The surface this nanobody covers on HypA, a bacterial nickel metallochaperone for hydrogenase maturation, is made of one side of a helix, the strands beside it and a nearby loop. The structures here, like every change in binding, come from computation and not from experiment.

The target sequence is: MHESAMMKNLVRQIDDVATREGAKSVVSISVWLGALSHFTPEHFVEHFREDAKGSLAEGAEVKFEVSNDTQDPKAQDAVLVAVEVSED

The starting nanobody is: QVQLQESGGGLVQAGGSLRLSCAASGSRLIVFPMTWYRQAPGKQREWVATMIGGYSISYASSVEGRFTLSRDNAKNTVYLQMNSLKPEDTAVYYCNLSLIARDYWGQGTQVTVSS

Predicted starting complex, target first:
């Protein structure tokens, strides 16, 4: 499914960047959900939590901005806006 | 809580270059949207350039080709390299971090380009 593949790629991207930067854990991520992305916040968190198991992103808080603009060029996307990490 | 501090402004002759810095402290963000705005006296604040994470950079048409964004993750700092400066680039330059539910601004750094 598009959502499952998108989530796995997102988690891999987060884990790779956090590892490269020497982080011990991911504290939070911030995600912009396009109006046509096929995610609700609840659906996103469910997939993220499952896919993040065993990665540095496990346990990260997920923060959302949800767009209702179907004309946005990124309306079909879930966009990773920010990643906050900890060295502890 | 995130704090932003701009630096690198100053007086420069037309055609010259400056590099602005925007340092973020208070949280370690390894992916974040950083935007530069500028405001000349008596004018509305103008968008200049945005970097989102490591994969999307965009510029206002008035500065494209002359200004370049870059980032140093170890210092949690974004740079705006400004080349071929013109008197119309004279403004206070602000960096902005717009996170969900929170909006952070620096105090601004003055850039003055003389002819």
């Amino acid at each position: 499914m598009h959502e499952s593949a998108m989530m796995k790629n997102l988690v891999r991207q987060i884990d790779d960047v956090a590892t490269r930067e020497g982080a011990k854990s991911v504290v939070s991520i911030s995600v912009w959900l396009g109006a046509l992305s096929h995610f609700t916040p609840e659906h996103f968190v469910e997939h993220f939590r499952e896919d993040a198991k065993g990665s540095l992103a496990e346990g990260a808080e997920v923060k959302f901005e949800v767009s209702n603009d179907t004309q946005d060029p990124k309306a079909q996307d879930a966009v990773l806006v920010a990643v906050e990490v900890s060295e502890d | 809580q995130v704090q932003l501090q701009e630096s690198g402004g100053g007086l420069v002759q037309a055609g010259g270059s400056l590099r602005l810095s925007c340092a973020a402290s208070g949280s370690r963000l390894i992916v974040f949207p950083m935007t530069w705005y500028r405001q000349a006296p008596g004018k509305q604040r103008e968008w200049v350039a945005t970097m989102i994470g490591g994969y999307s950079i965009s510029y206002a048409s008035s500065v494209e080709g002359r200004f370049t964004l870059s980032r140093d993750n170890a210092k949690n700092t974004v740079y705006l390299q400004m080349n071929s400066l013109k008197p119309e680039d004279t403004a206070v330059y602000y960096c902005n971090l717009s996170l969900i539910a929170r909006d952070y601004w620096g105090q601004g750094t003055q850039v003055t380009v003389s002819s």

Residues are numbered sequentially along each chain, without an antibody numbering scheme. Each round mutates the template, the best design so far, and is compared with it. The starting design has no reliably modelled position on the target.

What does V31Y, in the binder's CDR1, do? Predicted binding is essentially unchanged, and the template stays. A small branched side chain becomes a large aromatic one, but neither design settles convincingly on the target, so there are no contacts to compare.

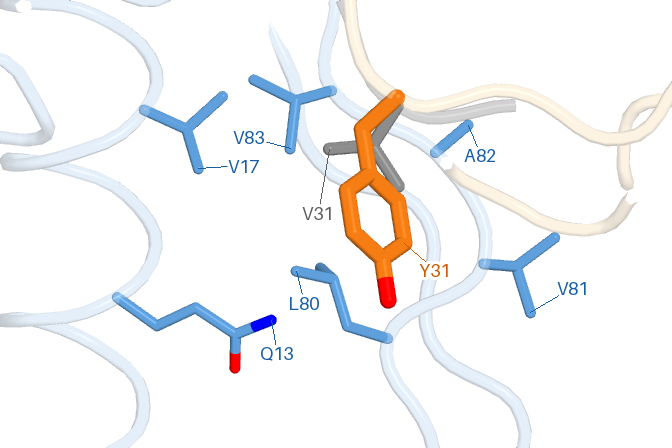
V31Y near target residues Gln13, Val17 and Leu80 to Val83, with the old side chain gray, the new one orange and the target blue. These views use one predicted model apiece and draw its polar contacts as dashes; the discussion ignores those that don't recur across predictions.

How do R28I and F32L fare together in CDR1? They reduce predicted binding and are dropped. One removes a positive charge and the other an aromatic ring. With the binding geometry still uncertain, contacts cannot explain the loss.

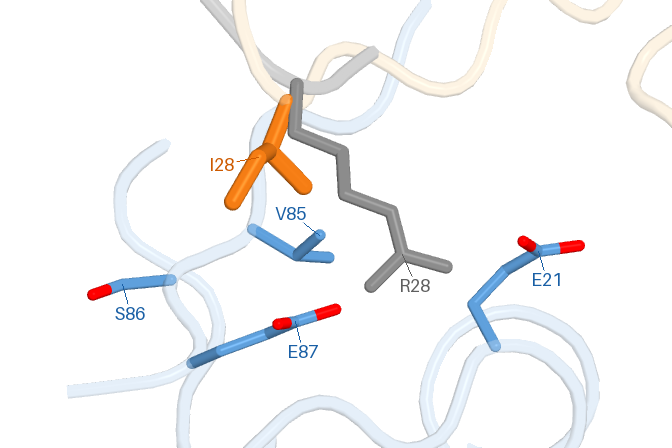
R28I with target residues Glu21, Val85, Ser86 and Glu87.

What if F32L is paired with L29N, also in CDR1? Predicted binding is again reduced, so the template stands. The loop becomes more polar but finds no dependable placement. F32L is common to both losses, though neither round tests it alone.

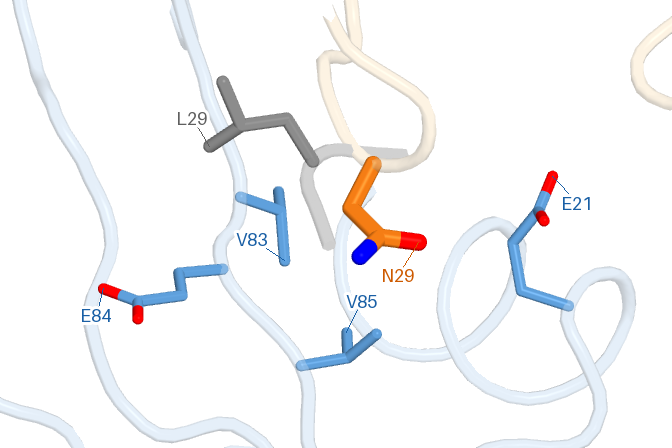
L29N with target residues Glu21 and Val83 to Val85.

What comes of F32V in CDR1 with Y55N in CDR2? This pair is set aside, with reduced predicted binding. Two aromatic side chains give way to smaller ones, and no trustworthy complex is available to show which matters.

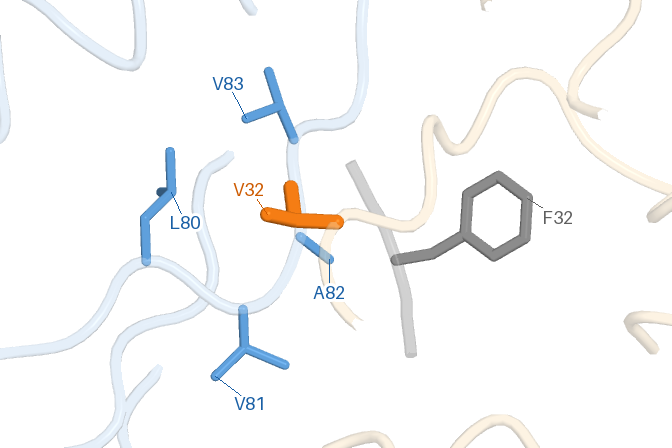
F32V with target residues Leu80 to Val83.

How does the binder respond to I30W in CDR1 and I52W in CDR2? Predicted binding is reduced and both are discarded. Tryptophan needs much more room than isoleucine, but without a reliable structure, crowding is only a guess.

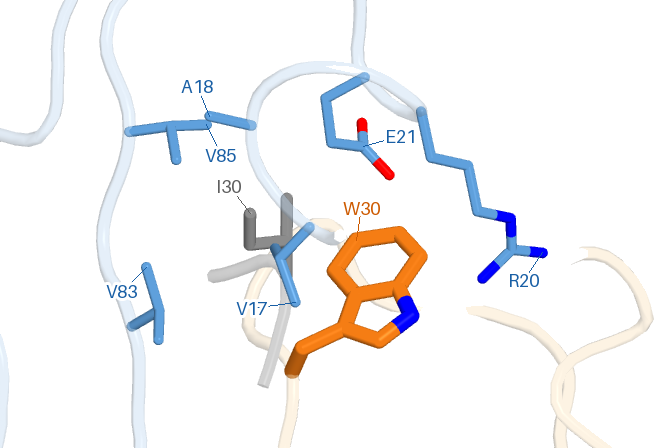
I30W with target residues Val17, Ala18, Arg20, Glu21, Val83 and Val85.

What about P33S in CDR1 with I100N in CDR3? Predicted binding is improved, and this becomes the template. A credible complex now appears. The binder's Ser33 rests against the target's Val81, while its Asn100 lightly brushes the target's Ser30, Lys63 and Glu65.

CDR1 runs along the target strand that carries Val81. Proline lacks the backbone NH used in strand pairing, so serine may free the loop to pair there. Asparagine may also suit its polar neighbors better than isoleucine does. The two effects cannot be separated.

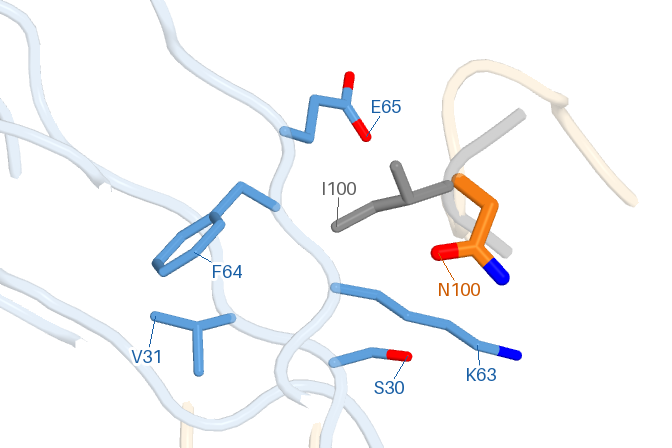
I100N with target residues Ser30, Val31 and Lys63 to Glu65.

What happens with F32H and S33L, side by side in CDR1? Predicted binding is sharply reduced, and the template is kept. In the template, the binder's Phe32 nestles among the target's Gln13, Val17, Leu80, Val81, Ala82 and Val83, and forms a backbone hydrogen bond with Val81. The mutant has no reliable placement at all. A more polar ring in this greasy site, or extra bulk next door, could be responsible.

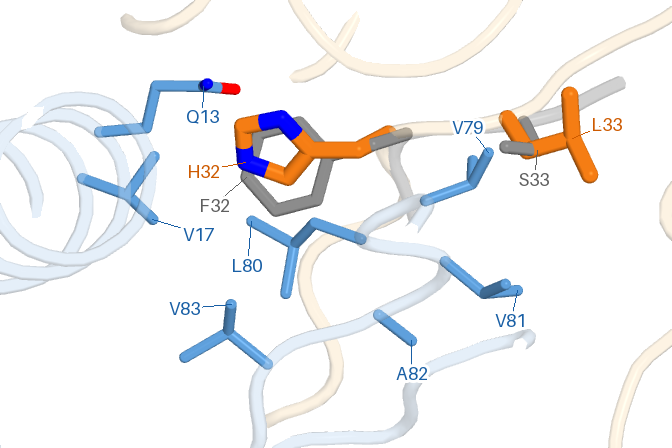
F32H and S33L with target residues Gln13, Val17 and Val79 to Val83.

What follows from two glycines, R28G in CDR1 and A101G in CDR3? The pair improves predicted binding and is carried forward. Both positions keep their backbone hydrogen bonds, 28 to the target's Val85 and 101 to its Glu65. The binder loses the packing of Arg28 on Val85 and of Leu29 on the target's Ala82 and Glu84, while its Ser98 gains a hydrogen bond to Glu65. Glycine's flexibility may help the backbone settle, though neither mutation can be credited alone.

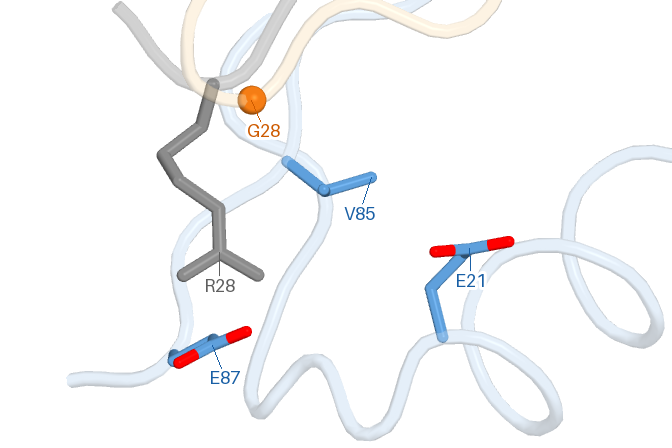
R28G with target residues Glu21, Val85 and Glu87.

What does F32H do by itself? It greatly reduces predicted binding and is rejected. The binder's Phe32 lies against the target's Gln13, Val17, Leu80, Ala82 and Val83, whereas with histidine the complex can no longer be modelled with confidence. This time the mutation is isolated. Histidine's ring nitrogens need hydrogen-bond partners, which this largely hydrophobic site is probably ill equipped to supply.

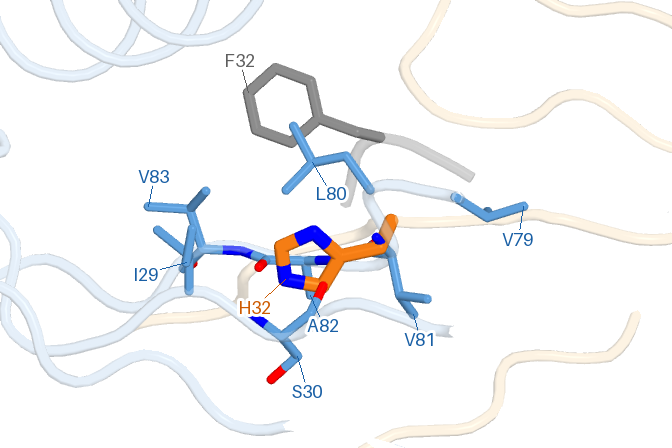
F32H, with the variant laid onto the earlier design's pose, near target residues Ile29, Ser30 and Val79 to Val83.

And Y55N by itself, in CDR2? Predicted binding is about unchanged, so the tyrosine stays. The binder's Tyr55 leans on the target's Met6, while asparagine finds no lasting partner. The hydrogen bond from the binder's Ser98 to the target's Glu65 also goes. Neither contact seems to count for much in this template.

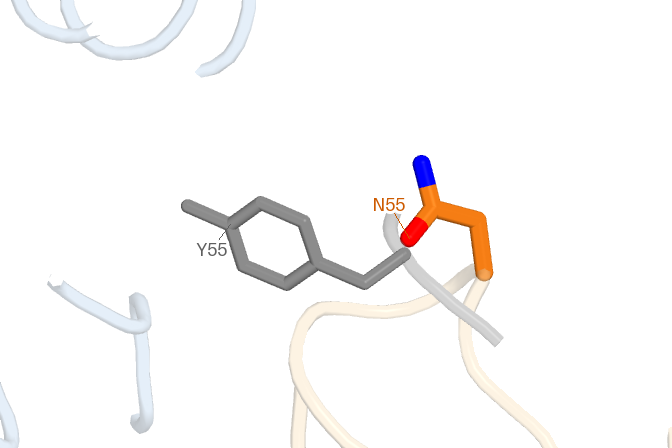
Y55N, with the old binder laid onto the new pose and no target residue close enough to draw.

How do two charges fare, S58D in CDR2 and S98R in CDR3? With predicted binding improved, both enter the template. Where the binder's Ser98 could offer only a hydrogen bond, Arg98 lies along the target's Glu65 and forms a salt bridge with it. Position 58 has no steady contact before or after. Elsewhere, the backbone of the binder's framework residue Ala74 gains a hydrogen bond to the target's Glu21, and its Leu99 leaves the target's Ala82. The new charge pair is a plausible cause, but it is not tested alone.

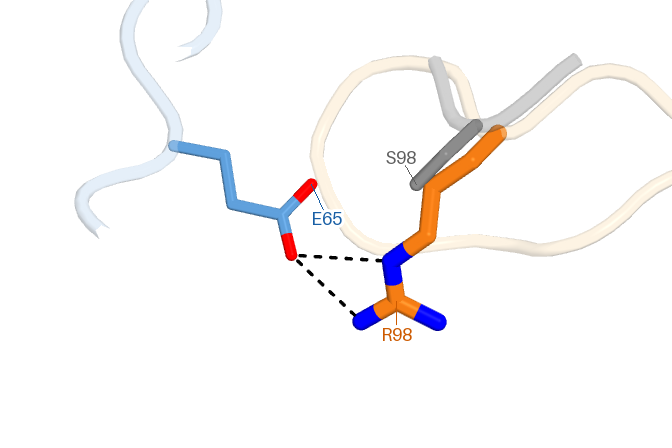
S98R with target residue Glu65.

What is the effect of I52F in CDR2? This single mutation improves predicted binding and is kept. Both isoleucine and phenylalanine sit against the target's Lys74 and Val79. Since the partners are the same, the gain probably lies in the fit, with a flat ring covering the valine and the lysine's hydrocarbon stem more fully.

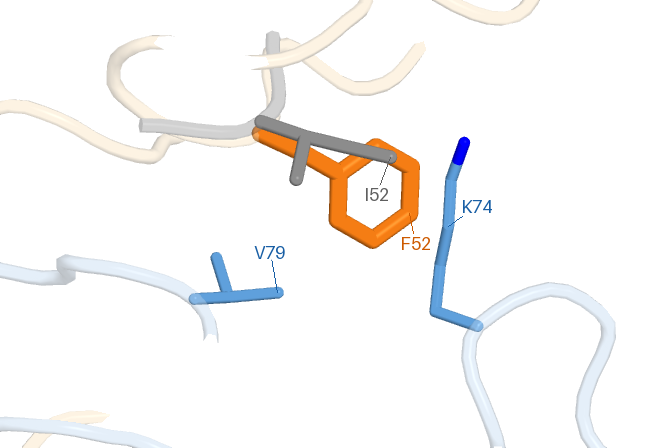
I52F with target residues Lys74 and Val79.

What happens when F52L in CDR2 accompanies R98S in CDR3? Predicted binding is reduced, and the template holds. The binder's Leu52 still reaches the target's Lys74 but not Val79, and its Ser98 only grazes the target's Val81, with no salt bridge to Glu65. The binder's Ser56 also loses a hydrogen bond to Lys74. New packing by its Leu99 on the target's Val81 and Ala82 apparently cannot compensate. The result fits a preference for the ring and the arginine, without showing how much each contributes.

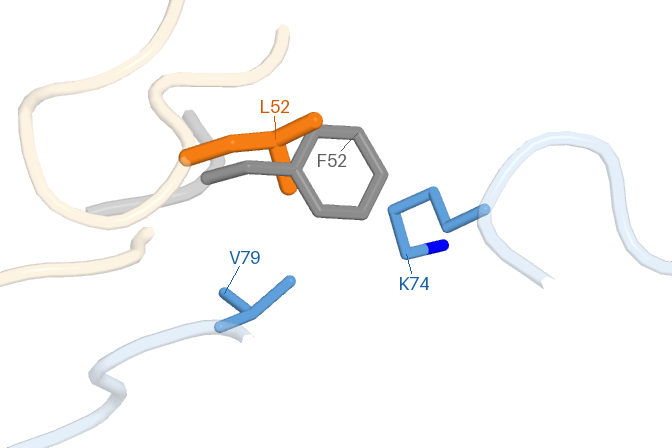
F52L with target residues Lys74 and Val79.

What about replacing two glycines, with G28S in CDR1 and G53Y in CDR2? Predicted binding is heavily reduced, and neither is retained. The binder's Ser28 preserves the backbone bond to the target's Val85. Its Gly53 sits just within reach of the target's Val79 and Leu80, whereas Tyr53 lies against Gln13.

The binder's Leu29 regains the target's Ala82, but its Phe32 loses Gln13, Ser33 loses its packing on Val81, and Ser56 loses its bond to Lys74. This suggests that the tyrosine pushes its neighbors out of place, although G28S may contribute.

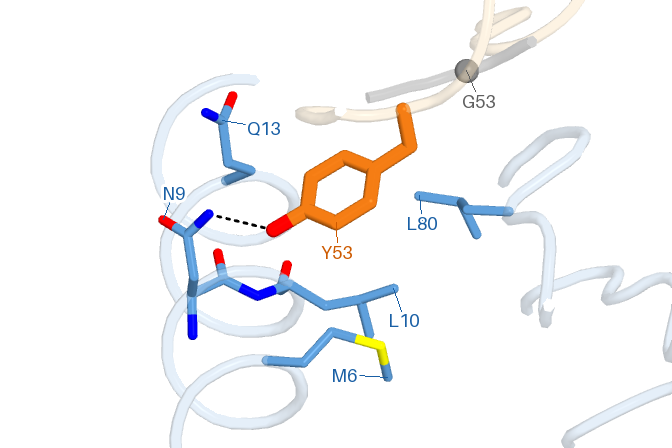
G53Y with target residues Met6, Asn9, Leu10, Gln13 and Leu80.

How does F32L in CDR1 behave alongside Y55S in CDR2? The pair leaves predicted binding roughly unchanged and is not adopted. The binder's Leu32 keeps the backbone bond to the target's Val81, but of phenylalanine's packing partners it retains only Leu80. Position 55 trades packing on the target's Asp77 for a hydrogen bond to it. The binder's Gly54 gains a backbone hydrogen bond to the target's Gln13, and its Leu99 settles against Val81. These gains may offset the thinner packing, so leucine at 32 can be tolerated in this setting.

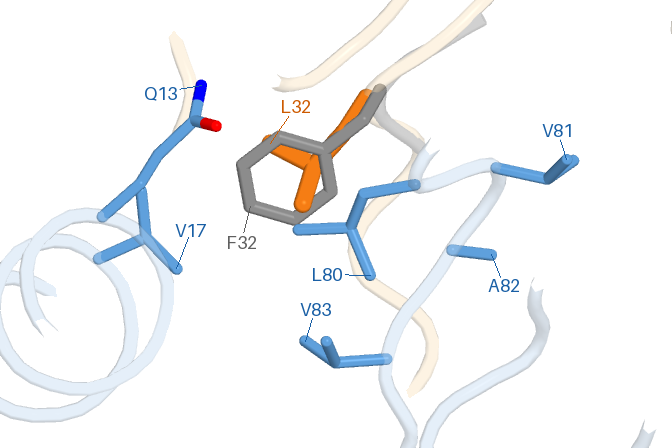
F32L with target residues Gln13, Val17 and Leu80 to Val83.

What results from G54L in CDR2 with L97D in CDR3? Reduced predicted binding leaves the template in place. The binder's Leu54 presses on the target's Gln13, which glycine only skims. Its Leu97 has a light contact with the target's Val81, but Asp97 holds on to nothing.

The binder's Phe32 and Phe52 pick up Val81, and Phe52 also reaches the target's Trp32. However, the binder's Ile30 slips off the target's Val17 and Val83, and its Phe32 leaves Gln13. A charge placed near a hydrophobic strand may be unsettling the interface.

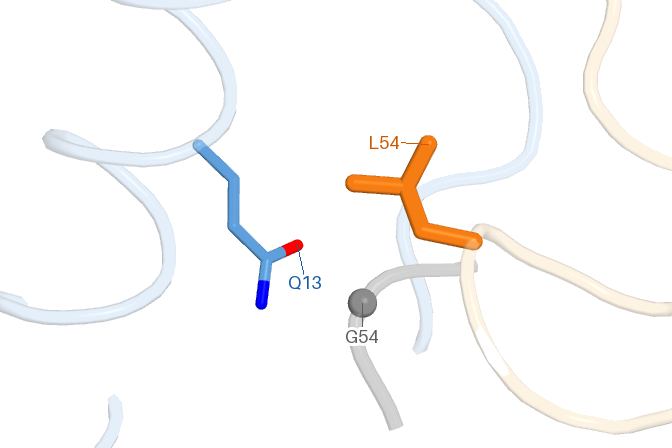
G54L with target residue Gln13.

And G54L with its CDR2 neighbor Y55N? Here predicted binding is improved, giving a new template. The binder's Leu54 now rests on the target's Gln13 and Leu80, although its Phe32 loses Gln13. In place of tyrosine's packing on the target's Asp77, Asn55 forms a hydrogen bond to the backbone of the target's Ala78.

Y55N alone makes little difference on an earlier template, so the smaller residue may help by letting the leucine fit. The contrast also casts suspicion on L97D in the previous round, without proving it responsible.

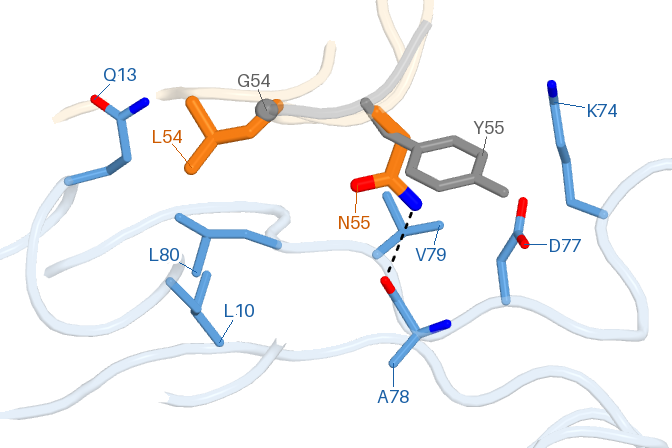
Y55N and G54L with target residues Leu10, Gln13, Lys74 and Asp77 to Leu80.

What do N55Y in CDR2 and L99S in CDR3 do? Predicted binding is much reduced, and both are rejected. The binder's Tyr55 gives up the bond to the target's Ala78 and only brushes Gln13. Position 99 stays loosely engaged, near the target's Ser30 and Val81 either way.

The binder's Phe32 gains packing on Val81 and its Phe52 on the target's Trp32, but other anchors fail. Its Ser33 loses a hydrogen bond to the backbone of the target's Leu80, and its framework residues Asn73 and Ala74 release the target's Val17 and Glu21. Tyrosine may fit poorly beside the binder's Leu54, or Leu99 may support the loops.

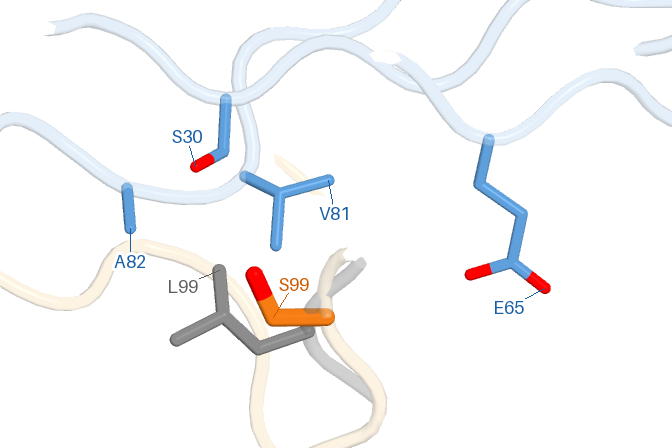
L99S with target residues Ser30, Glu65, Val81 and Ala82.

The best design overall comes from the G54L and Y55N round and carries R28G, P33S, I52F, G54L, Y55N, S58D, S98R, I100N and A101G. Its predicted binding is greatly improved over the start, and its interface is modelled with confidence.

Its sequence is: QVQLQESGGGLVQAGGSLRLSCAASGSGLIVFSMTWYRQAPGKQREWVATMFGLNSIDYASSVEGRFTLSRDNAKNTVYLQMNSLKPEDTAVYYCNLRLNGRDYWGQGTQVTVSS

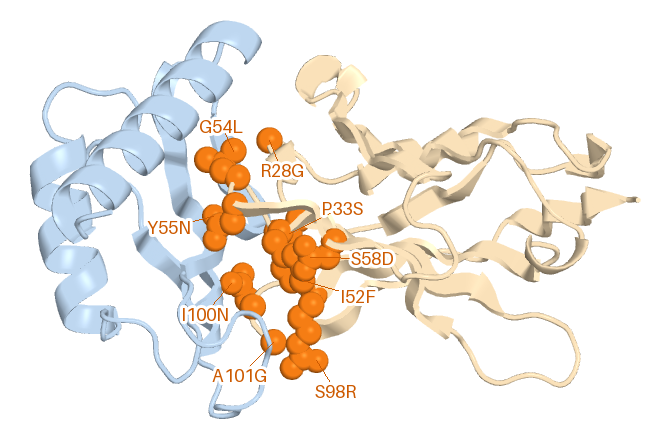
The whole final complex, with the target pale blue, the binder pale orange and the side chains that differ from the start as orange spheres.

Above all, the predictions favor a CDR1 that pairs like an extra strand with the target's Val81, Val83 and Val85, using the backbone of the binder's Gly28, Ile30, Phe32 and Ser33. Hydrophobic side chains at 30 and 32 cover the patch between strand and helix, around the target's Val17 and Val83, and a small serine at 33 also bonds to the backbone of the target's Leu80.

In CDR2, they favor phenylalanine at 52 against the target's Lys74 and Val79, glycine at 53, and leucine at 54 together with asparagine at 55. Polar partners line the edges. The binder's Ser56 and Asp58 meet the target's Lys74, the aspartate through a salt bridge in the final model. In CDR3, Arg98 and the backbone of Gly101 hold the target's Glu65, while Asn100 meets its Ser30 and Lys63.

The clearest thing to avoid is histidine at binder position 32. Bulk at 33 or 53, aspartate at 97, and tyrosine at 55 beside Leu54 also accompany predicted losses, though each appears only with a second mutation.